User: A leucine on a loop of my target, a DUF1488 domain-containing protein from Shewanella, sits where both chains of an antibody Fv meet it.

The target: MNQNLIFGDDVTALESAVRFSAQQQGQVIQCLISFSSLTKLSSLLVTVNNAVTVFEQIRFDIEELAEKAIKDELFEDDGSILL

The starting Fv: VH: EVQLQESGPSLVKPSQTLSLTCSVTGDSVTSHMWSWIRKFPGNKLEYMGYIFPDGDTHYHPSLKSRISITRDTSKNQHYLQLSSVTTEDTATYYCANFGYEYWGEGTLVTVSA VL: DIVLTQSPATLSVTPGDSVSLSCRASQSVLDVLHWYQQKSHESPRLLIKYASTRLSGIPSRFSGSGSGTDFTLSINSVETEDFGMYFCQQGHRVPLTFGGGTKLEIK

The predicted pose of the binder on its target:
């Protein structure tokens, strides 16, 4: 009853968050992690200029959080995951 | 041009809550990260915290138990609240944008019995 | 917390002299080190961002250098309007921190 997640390489810095995707059973789940969350996790001040670099440095921790949120069914109204 | 202006009382009694307002003109309070900084007697500057565009905050760890930074998007303002003040909180308080290119004029707050 | 140590605490100079102000960080801040001037009764004014990038409108006599832990602000041929406090600030890690300042005064 475990559902495997595959995280894509489509990491994109938006104005105040990083967008990335997960795939579950052929369905794409859009995920966002805010610059504030990235700052709290990394202790680096995150801005648009370093957001992708910081994301990649702690990518496994972020994917673990997203996997937990998906398993707990914490979807927004549009089907996305906000971290 | 972005302009910032602090306002609030200049005298606060110990144990009370210090409340300050930063009024922003020339940009939206939701478009940037905004910060509060204070300068103590003796020329020591201290970062107090940021409020991020999504409304989340980061605070200096030494202040975390008594600081709150909030905003009101309809008034284009953000606010500082510092509870349980002592005379050691006497300082000039500034608001500034991210990157600290734009600063308010500063407001001196004296904490005195 | 990253401690920034500025030296000297006070520099007494005559207009026309050239000076260097030091800022040393307790650990690397990469190039995310900024310099501010603050004159009496004024707000801080950002002079140099990212160690060496002078802001628009800042006179060319101001320059910054360094990376990692050792940084320098240089003022070539000090002018009378340059007297005041100078602070460094790191923006690399939270909490953000400032140096203790160097007072530049007329002698």

How does the Fv sit there?

Advisor: All structures and binding effects here are computational predictions, with no experiment behind them. Numbering runs sequentially along each chain. That leucine, target Leu45, touches VH Tyr50 and Phe98 and VL Val94 and Leu96. VL His92 and Val94 form backbone hydrogen bonds with its loop, while CDR-H2 meets the neighboring helix at target Phe35, Ser36 and Lys40.

User: Take aspartate in place of both VH Met33, which grazes target Leu45, and VH Glu101, which has no stable contact. Harmful or helpful?

Advisor: Helpful, as predicted, so both are kept. Neither aspartate holds onto the target, and VH Asp54 loses its hydrogen bond to target Ser36. The contacts don't explain the gain.

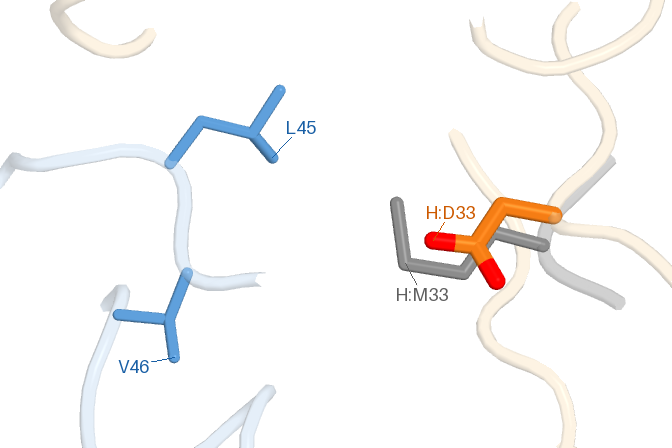
Aspartate in place of VH Met33 near target Leu45 and Val46, with the old side chain gray, the new one orange and target residues blue. Only one of the repeated predictions is pictured each time, with dashes for its possible hydrogen bonds; the text follows the consensus of the predictions, so the two can differ.

User: VH Phe52 rests against target Phe35 and Ser36. Is binding worse or better with glutamine in its place?

Advisor: Predicted to be worse, and the complex can't be placed reliably. A flexible, polar side chain probably covers the helix less well than a flat ring.

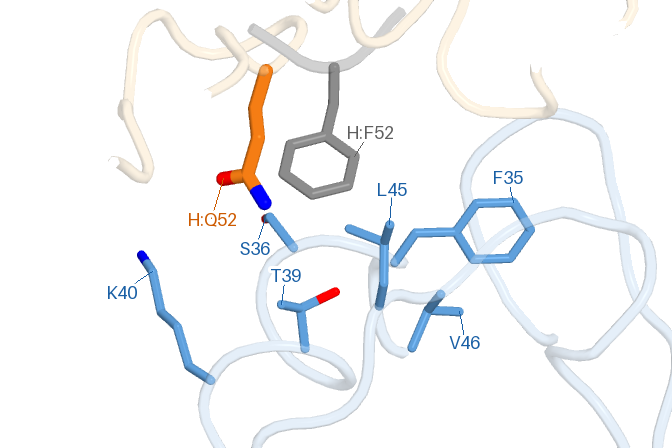
Glutamine in place of VH Phe52, with target Phe35, Ser36, Thr39 and Leu45.

User: Does recognition improve with serine in place of VH Thr57 and tryptophan in place of VL His92? The threonine brushes target Lys40; the histidine lies against Leu44 and bonds to Leu45 backbone to backbone.

Advisor: No, predicted recognition worsens greatly, with no dependable binding geometry. Tryptophan may crowd the backbone pairing, but the serine could contribute too.

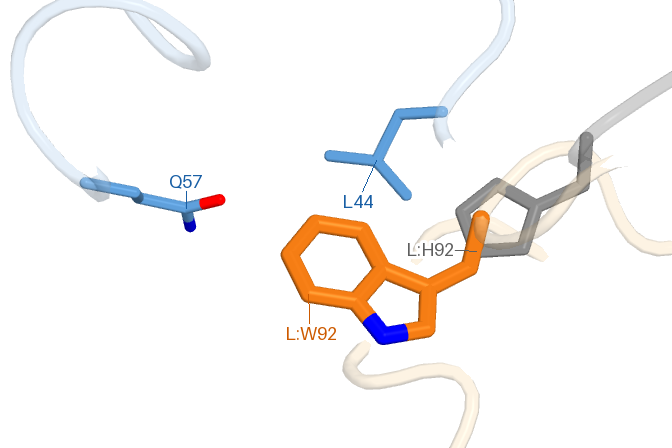
Tryptophan in place of VL His92, with target Leu44 and Gln57.

User: Would aspartate in place of VH Phe98, which touches target Leu45 and Thr47, be worth keeping?

Advisor: Not especially; predicted binding barely changes, so phenylalanine stays. Aspartate makes no lasting contact, while VH Asp54 regains its bond to target Ser36. The ring seems dispensable, or that bond offsets its loss.

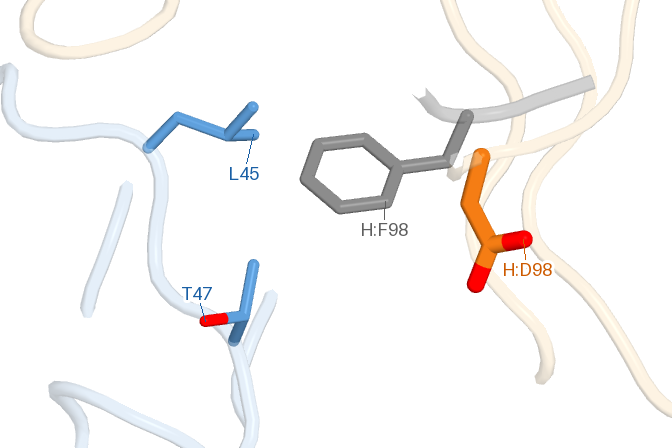
Aspartate in place of VH Phe98, with target Leu45 and Thr47.

User: VH Asp56 hydrogen-bonds to target Ser36 and forms a salt bridge with Lys40, which VH Thr57 skims. Do glutamate in place of Asp56 and arginine in place of Thr57 harm or help?

Advisor: They do great harm in the prediction, leaving the Fv's placement uncertain. Longer side chains may not fit against the helix, and arginine could repel the lysine.

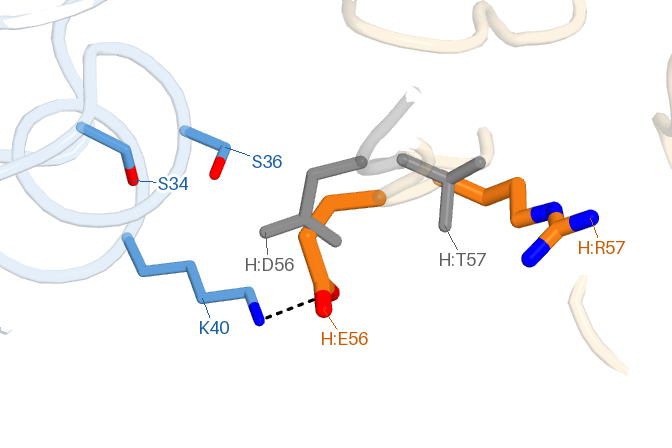
Glutamate in place of VH Asp56 and arginine in place of VH Thr57, with target Ser34, Ser36 and Lys40.

User: Worse or better with tyrosine in place of VH His58 and aspartate in place of VH Gly99? Neither original keeps contact with the target.

Advisor: Better, by prediction, making this the best design so far. Tyr58 just reaches target Lys40, and Asp99 makes no persistent contact. So light a touch is a thin explanation, and neither substitution can be credited alone.

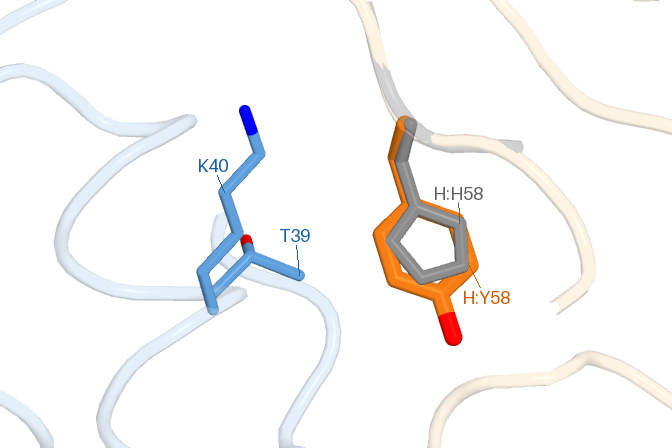
Tyrosine in place of VH His58, with target Thr39 and Lys40.

User: Does valine in place of VL Leu55, which sits off the interface, improve recognition?

Advisor: No, predicted recognition is essentially unaffected, and leucine stays. Valine doesn't reach the target either, which likely explains it.

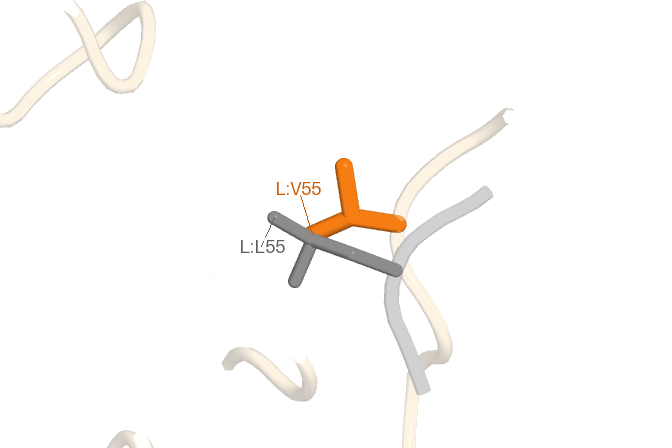
Valine in place of VL Leu55, with no target residue close enough to draw.

User: Are isoleucine in place of VH Phe98 and glycine in place of VH Tyr100 worth keeping? Phe98 now touches target Leu45; Tyr100 has no regular contact.

Advisor: Yes, predicted binding improves, and both carry forward. Ile98 still meets Leu45, a natural partner for an aliphatic side chain, and Gly100 stays clear. CDR-H3 may settle more easily with less bulk, though the contacts look much the same.

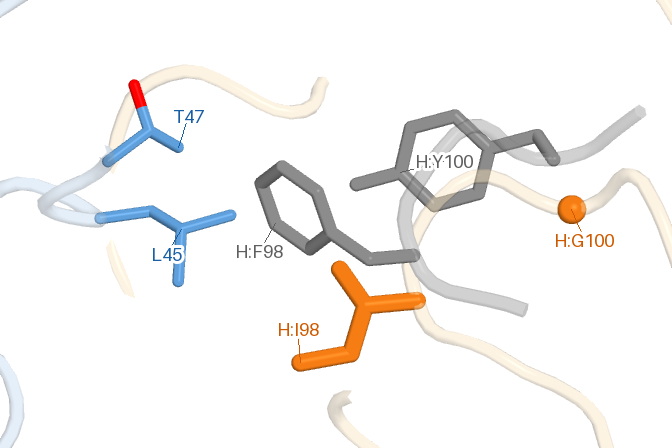
Isoleucine in place of VH Phe98 and glycine in place of VH Tyr100, with target Leu45 and Thr47.

User: What about isoleucine in place of VH Pro53 and asparagine in place of VL Leu30, neither currently in steady contact? Harmful or helpful?

Advisor: Helpful in the prediction, and both join the best design so far. Neither new residue engages the target consistently here, so the reason is unclear.

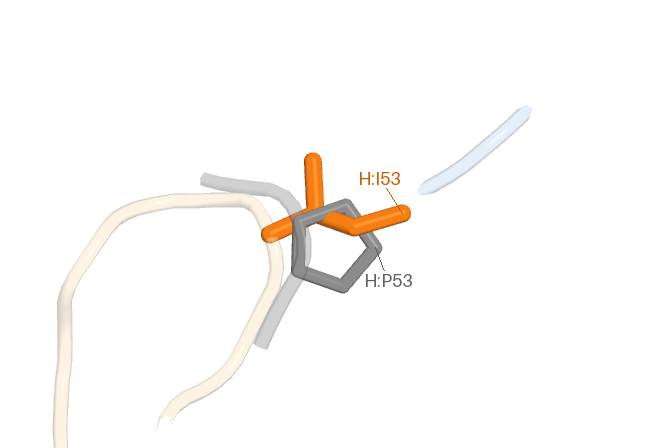
Isoleucine in place of VH Pro53, with no target residue near enough to show.

User: Is binding worse or better with phenylalanine in place of VH Ile98 and tyrosine in place of VL Val94? Ile98 grazes target Leu45; Val94 nestles among Thr39, Ser43 and Leu45, with a backbone bond to Ser43.

Advisor: Far worse, as computed, and no trustworthy arrangement emerges. Earlier designs accommodated Phe98, so I suspect tyrosine overfills the valine's niche, though this variant doesn't isolate it.

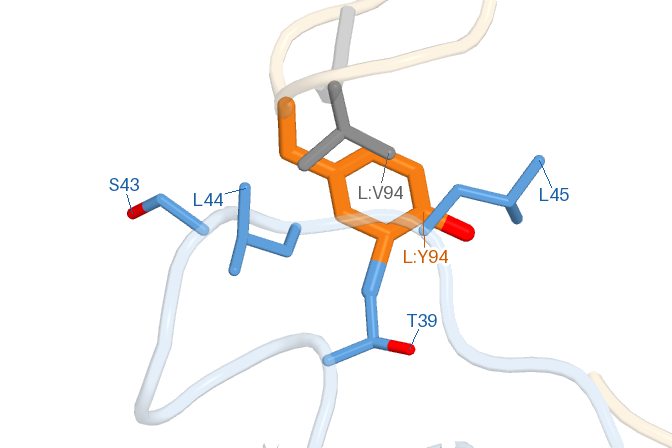
Tyrosine in place of VL Val94, with target Thr39, Ser43, Leu44 and Leu45.

User: VH Phe52 leans on target Ser36, and VH Asp54 now hydrogen-bonds to Ser34 and Ser36. Does recognition improve with leucine in place of Phe52 and tyrosine in place of Asp54?

Advisor: No, predicted recognition falls sharply, and the binding geometry is unresolved. Losing both the ring and a carboxylate suited to serine hydroxyls plausibly loosens the hold on the helix.

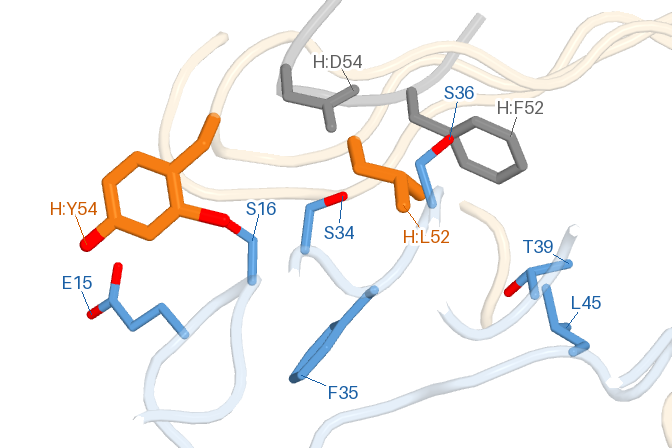
Leucine in place of VH Phe52 and tyrosine in place of VH Asp54, with target Ser34, Phe35 and Ser36.

User: Would valine in place of VH Phe52, against target Ser36, be worth keeping alongside isoleucine in place of VL Val94, among Thr39, Ser43 and Leu45?

Advisor: No, predicted binding declines steeply. Val52 hardly reaches Ser36, and VH Asp54 loses its bonds to the serines. Ile94 keeps Thr39 and Ser43, backbone bond included, but loses Leu45. Both parts of the interface seem to fit less closely.

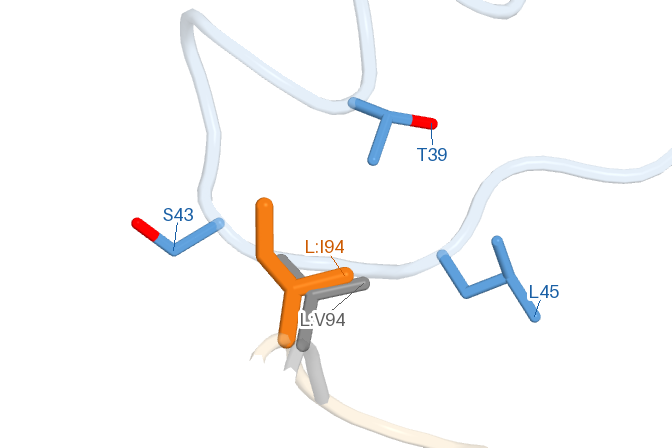
Isoleucine in place of VL Val94, with target Thr39, Ser43 and Leu45.

User: VH Asp56 lies against target Ser36 and has its salt bridge to Lys40. Is glycine in its place harmful or helpful?

Advisor: It is predicted to help, and is kept. The salt bridge goes and glycine only brushes Ser36, but VH Phe52 gains target Thr39 and Leu45, while VH Asp54 trades its hydrogen bond to Ser34 for close contact. Removing the side chain may let CDR-H2 sit closer, outweighing an exposed charge pair.

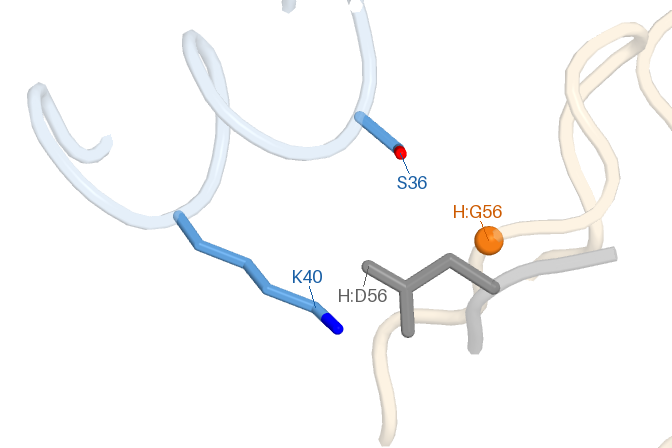
Glycine in place of VH Asp56, with target Ser36 and Lys40.

User: Worse or better with methionine in place of VH Gly56, which skims target Ser36, and valine in place of VL His92, which meets Leu44 and the Leu45 backbone?

Advisor: Much worse, by prediction. Met56 touches Ser36 and Lys40, but VH Phe52 loses Thr39 and Leu45, and VH Asp54 reverts to hydrogen bonding with Ser34. Val92 keeps the backbone bond yet loses Leu44. Methionine may prop the loop away, though either substitution could be costly.

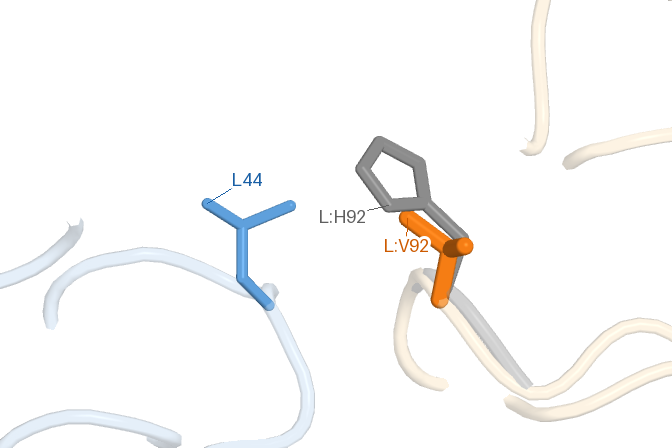
Valine in place of VL His92, with target Leu44.

User: VH Ile53 now rests on target Ser16. Does phenylalanine in its place improve recognition?

Advisor: No, predicted recognition worsens. The ring reaches Glu15 as well as Ser16, but VH Ile98 loses target Leu45. Extra bulk at this polar edge may tilt the Fv off the central leucine.

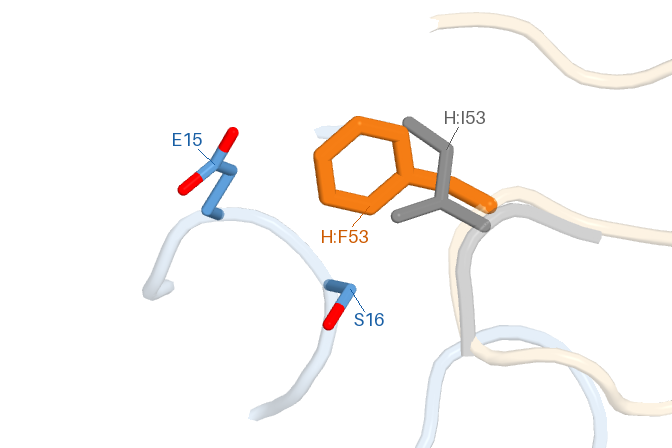
Phenylalanine in place of VH Ile53, with target Glu15 and Ser16.

User: Are tryptophan in place of VL Gly91 and threonine in place of VL Val94 worth adopting? The glycine just touches target Leu45; the valine fits among Thr39, Ser43 and Leu45.

Advisor: No, predicted binding declines. Trp91 contacts Leu45 and Thr47. Thr94 keeps the backbone bond to Ser43 and adds another hydrogen bond to that backbone, but loses valine's packing. The lost nonpolar fit may outweigh these gains, or tryptophan may crowd the site.

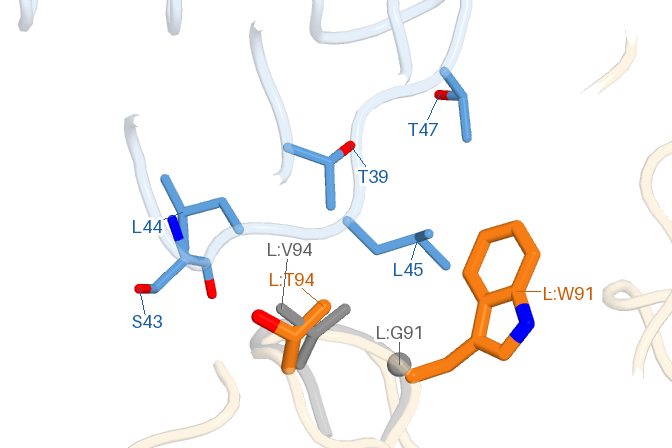
Tryptophan in place of VL Gly91 and threonine in place of VL Val94, with target Thr39, Ser43, Leu45 and Thr47.

User: Harmful or helpful: valine in place of VH Ile53, on target Ser16, with asparagine in place of VL Asp31, which has no stable contact?

Advisor: Neither; the prediction is roughly neutral, so they aren't adopted. Val53 still meets Ser16 and Asn31 stays off the target, so a smaller branched side chain seems sufficient at 53.

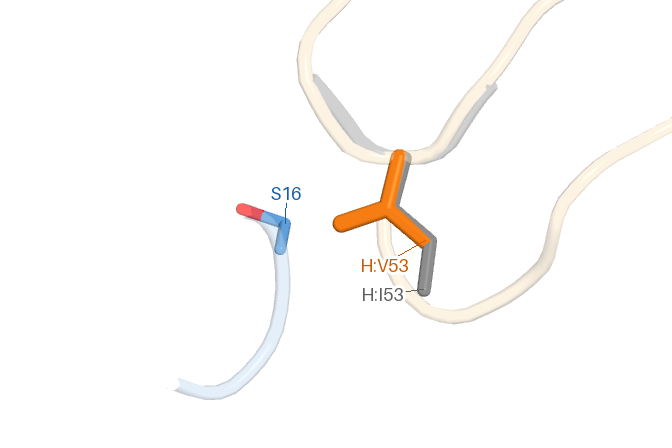
Valine in place of VH Ile53, with target Ser16.

User: Which design comes out best, and what does this target want?

Advisor: The variant that introduced VH Gly56. It also carries VH Asp33, Ile53, Tyr58, Ile98, Asp99, Gly100 and Asp101, and VL Asn30. Its interface is modelled with confidence, and its predicted binding is far better than the starting Fv's.

Its sequence: VH: EVQLQESGPSLVKPSQTLSLTCSVTGDSVTSHDWSWIRKFPGNKLEYMGYIFIDGGTYYHPSLKSRISITRDTSKNQHYLQLSSVTTEDTATYYCANIDGDYWGEGTLVTVSA VL: DIVLTQSPATLSVTPGDSVSLSCRASQSVNDVLHWYQQKSHESPRLLIKYASTRLSGIPSRFSGSGSGTDFTLSINSVETEDFGMYFCQQGHRVPLTFGGGTKLEIK

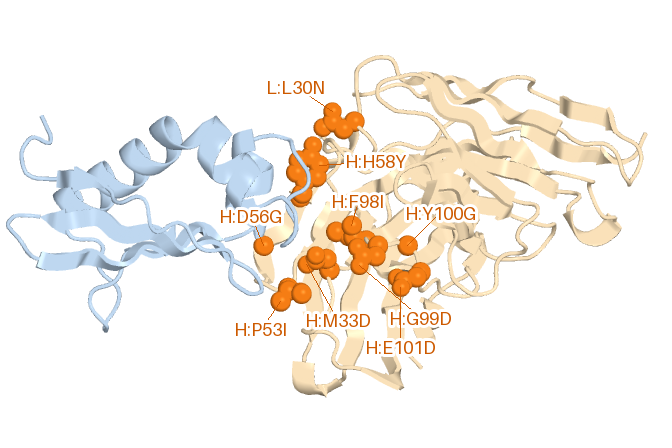
The whole final complex, with the target pale blue, the binder pale orange and side chains that differ from the start as orange spheres.

The predictions favor surrounding target Leu45 with nonpolar side chains: VH Phe52 and Ile98, and VL Val94 and Leu96, with 98 apparently the tolerant position. They favor CDR-L3 pairing with the backbone of Ser43 and Leu45, with His92 against Leu44 and a small, nonpolar valine at 94. Every variant changing either VL residue fares worse, though always alongside another substitution.

Along the helix, they favor an aromatic ring at VH 52 over target Ser36 and Thr39, Asp54 hydrogen-bonding to Ser36, and glycine at 56, with Lys40 met by the backbone of VH Thr57. A modest branched side chain at VH 53 suits target Ser16. They argue against giving up the ring at VH 52, against long side chains at VH 56 and 57, and against large rings at VH 53 or in CDR-L3. An added contact or salt bridge appears to be worth little here if it costs the close fit around Leu45.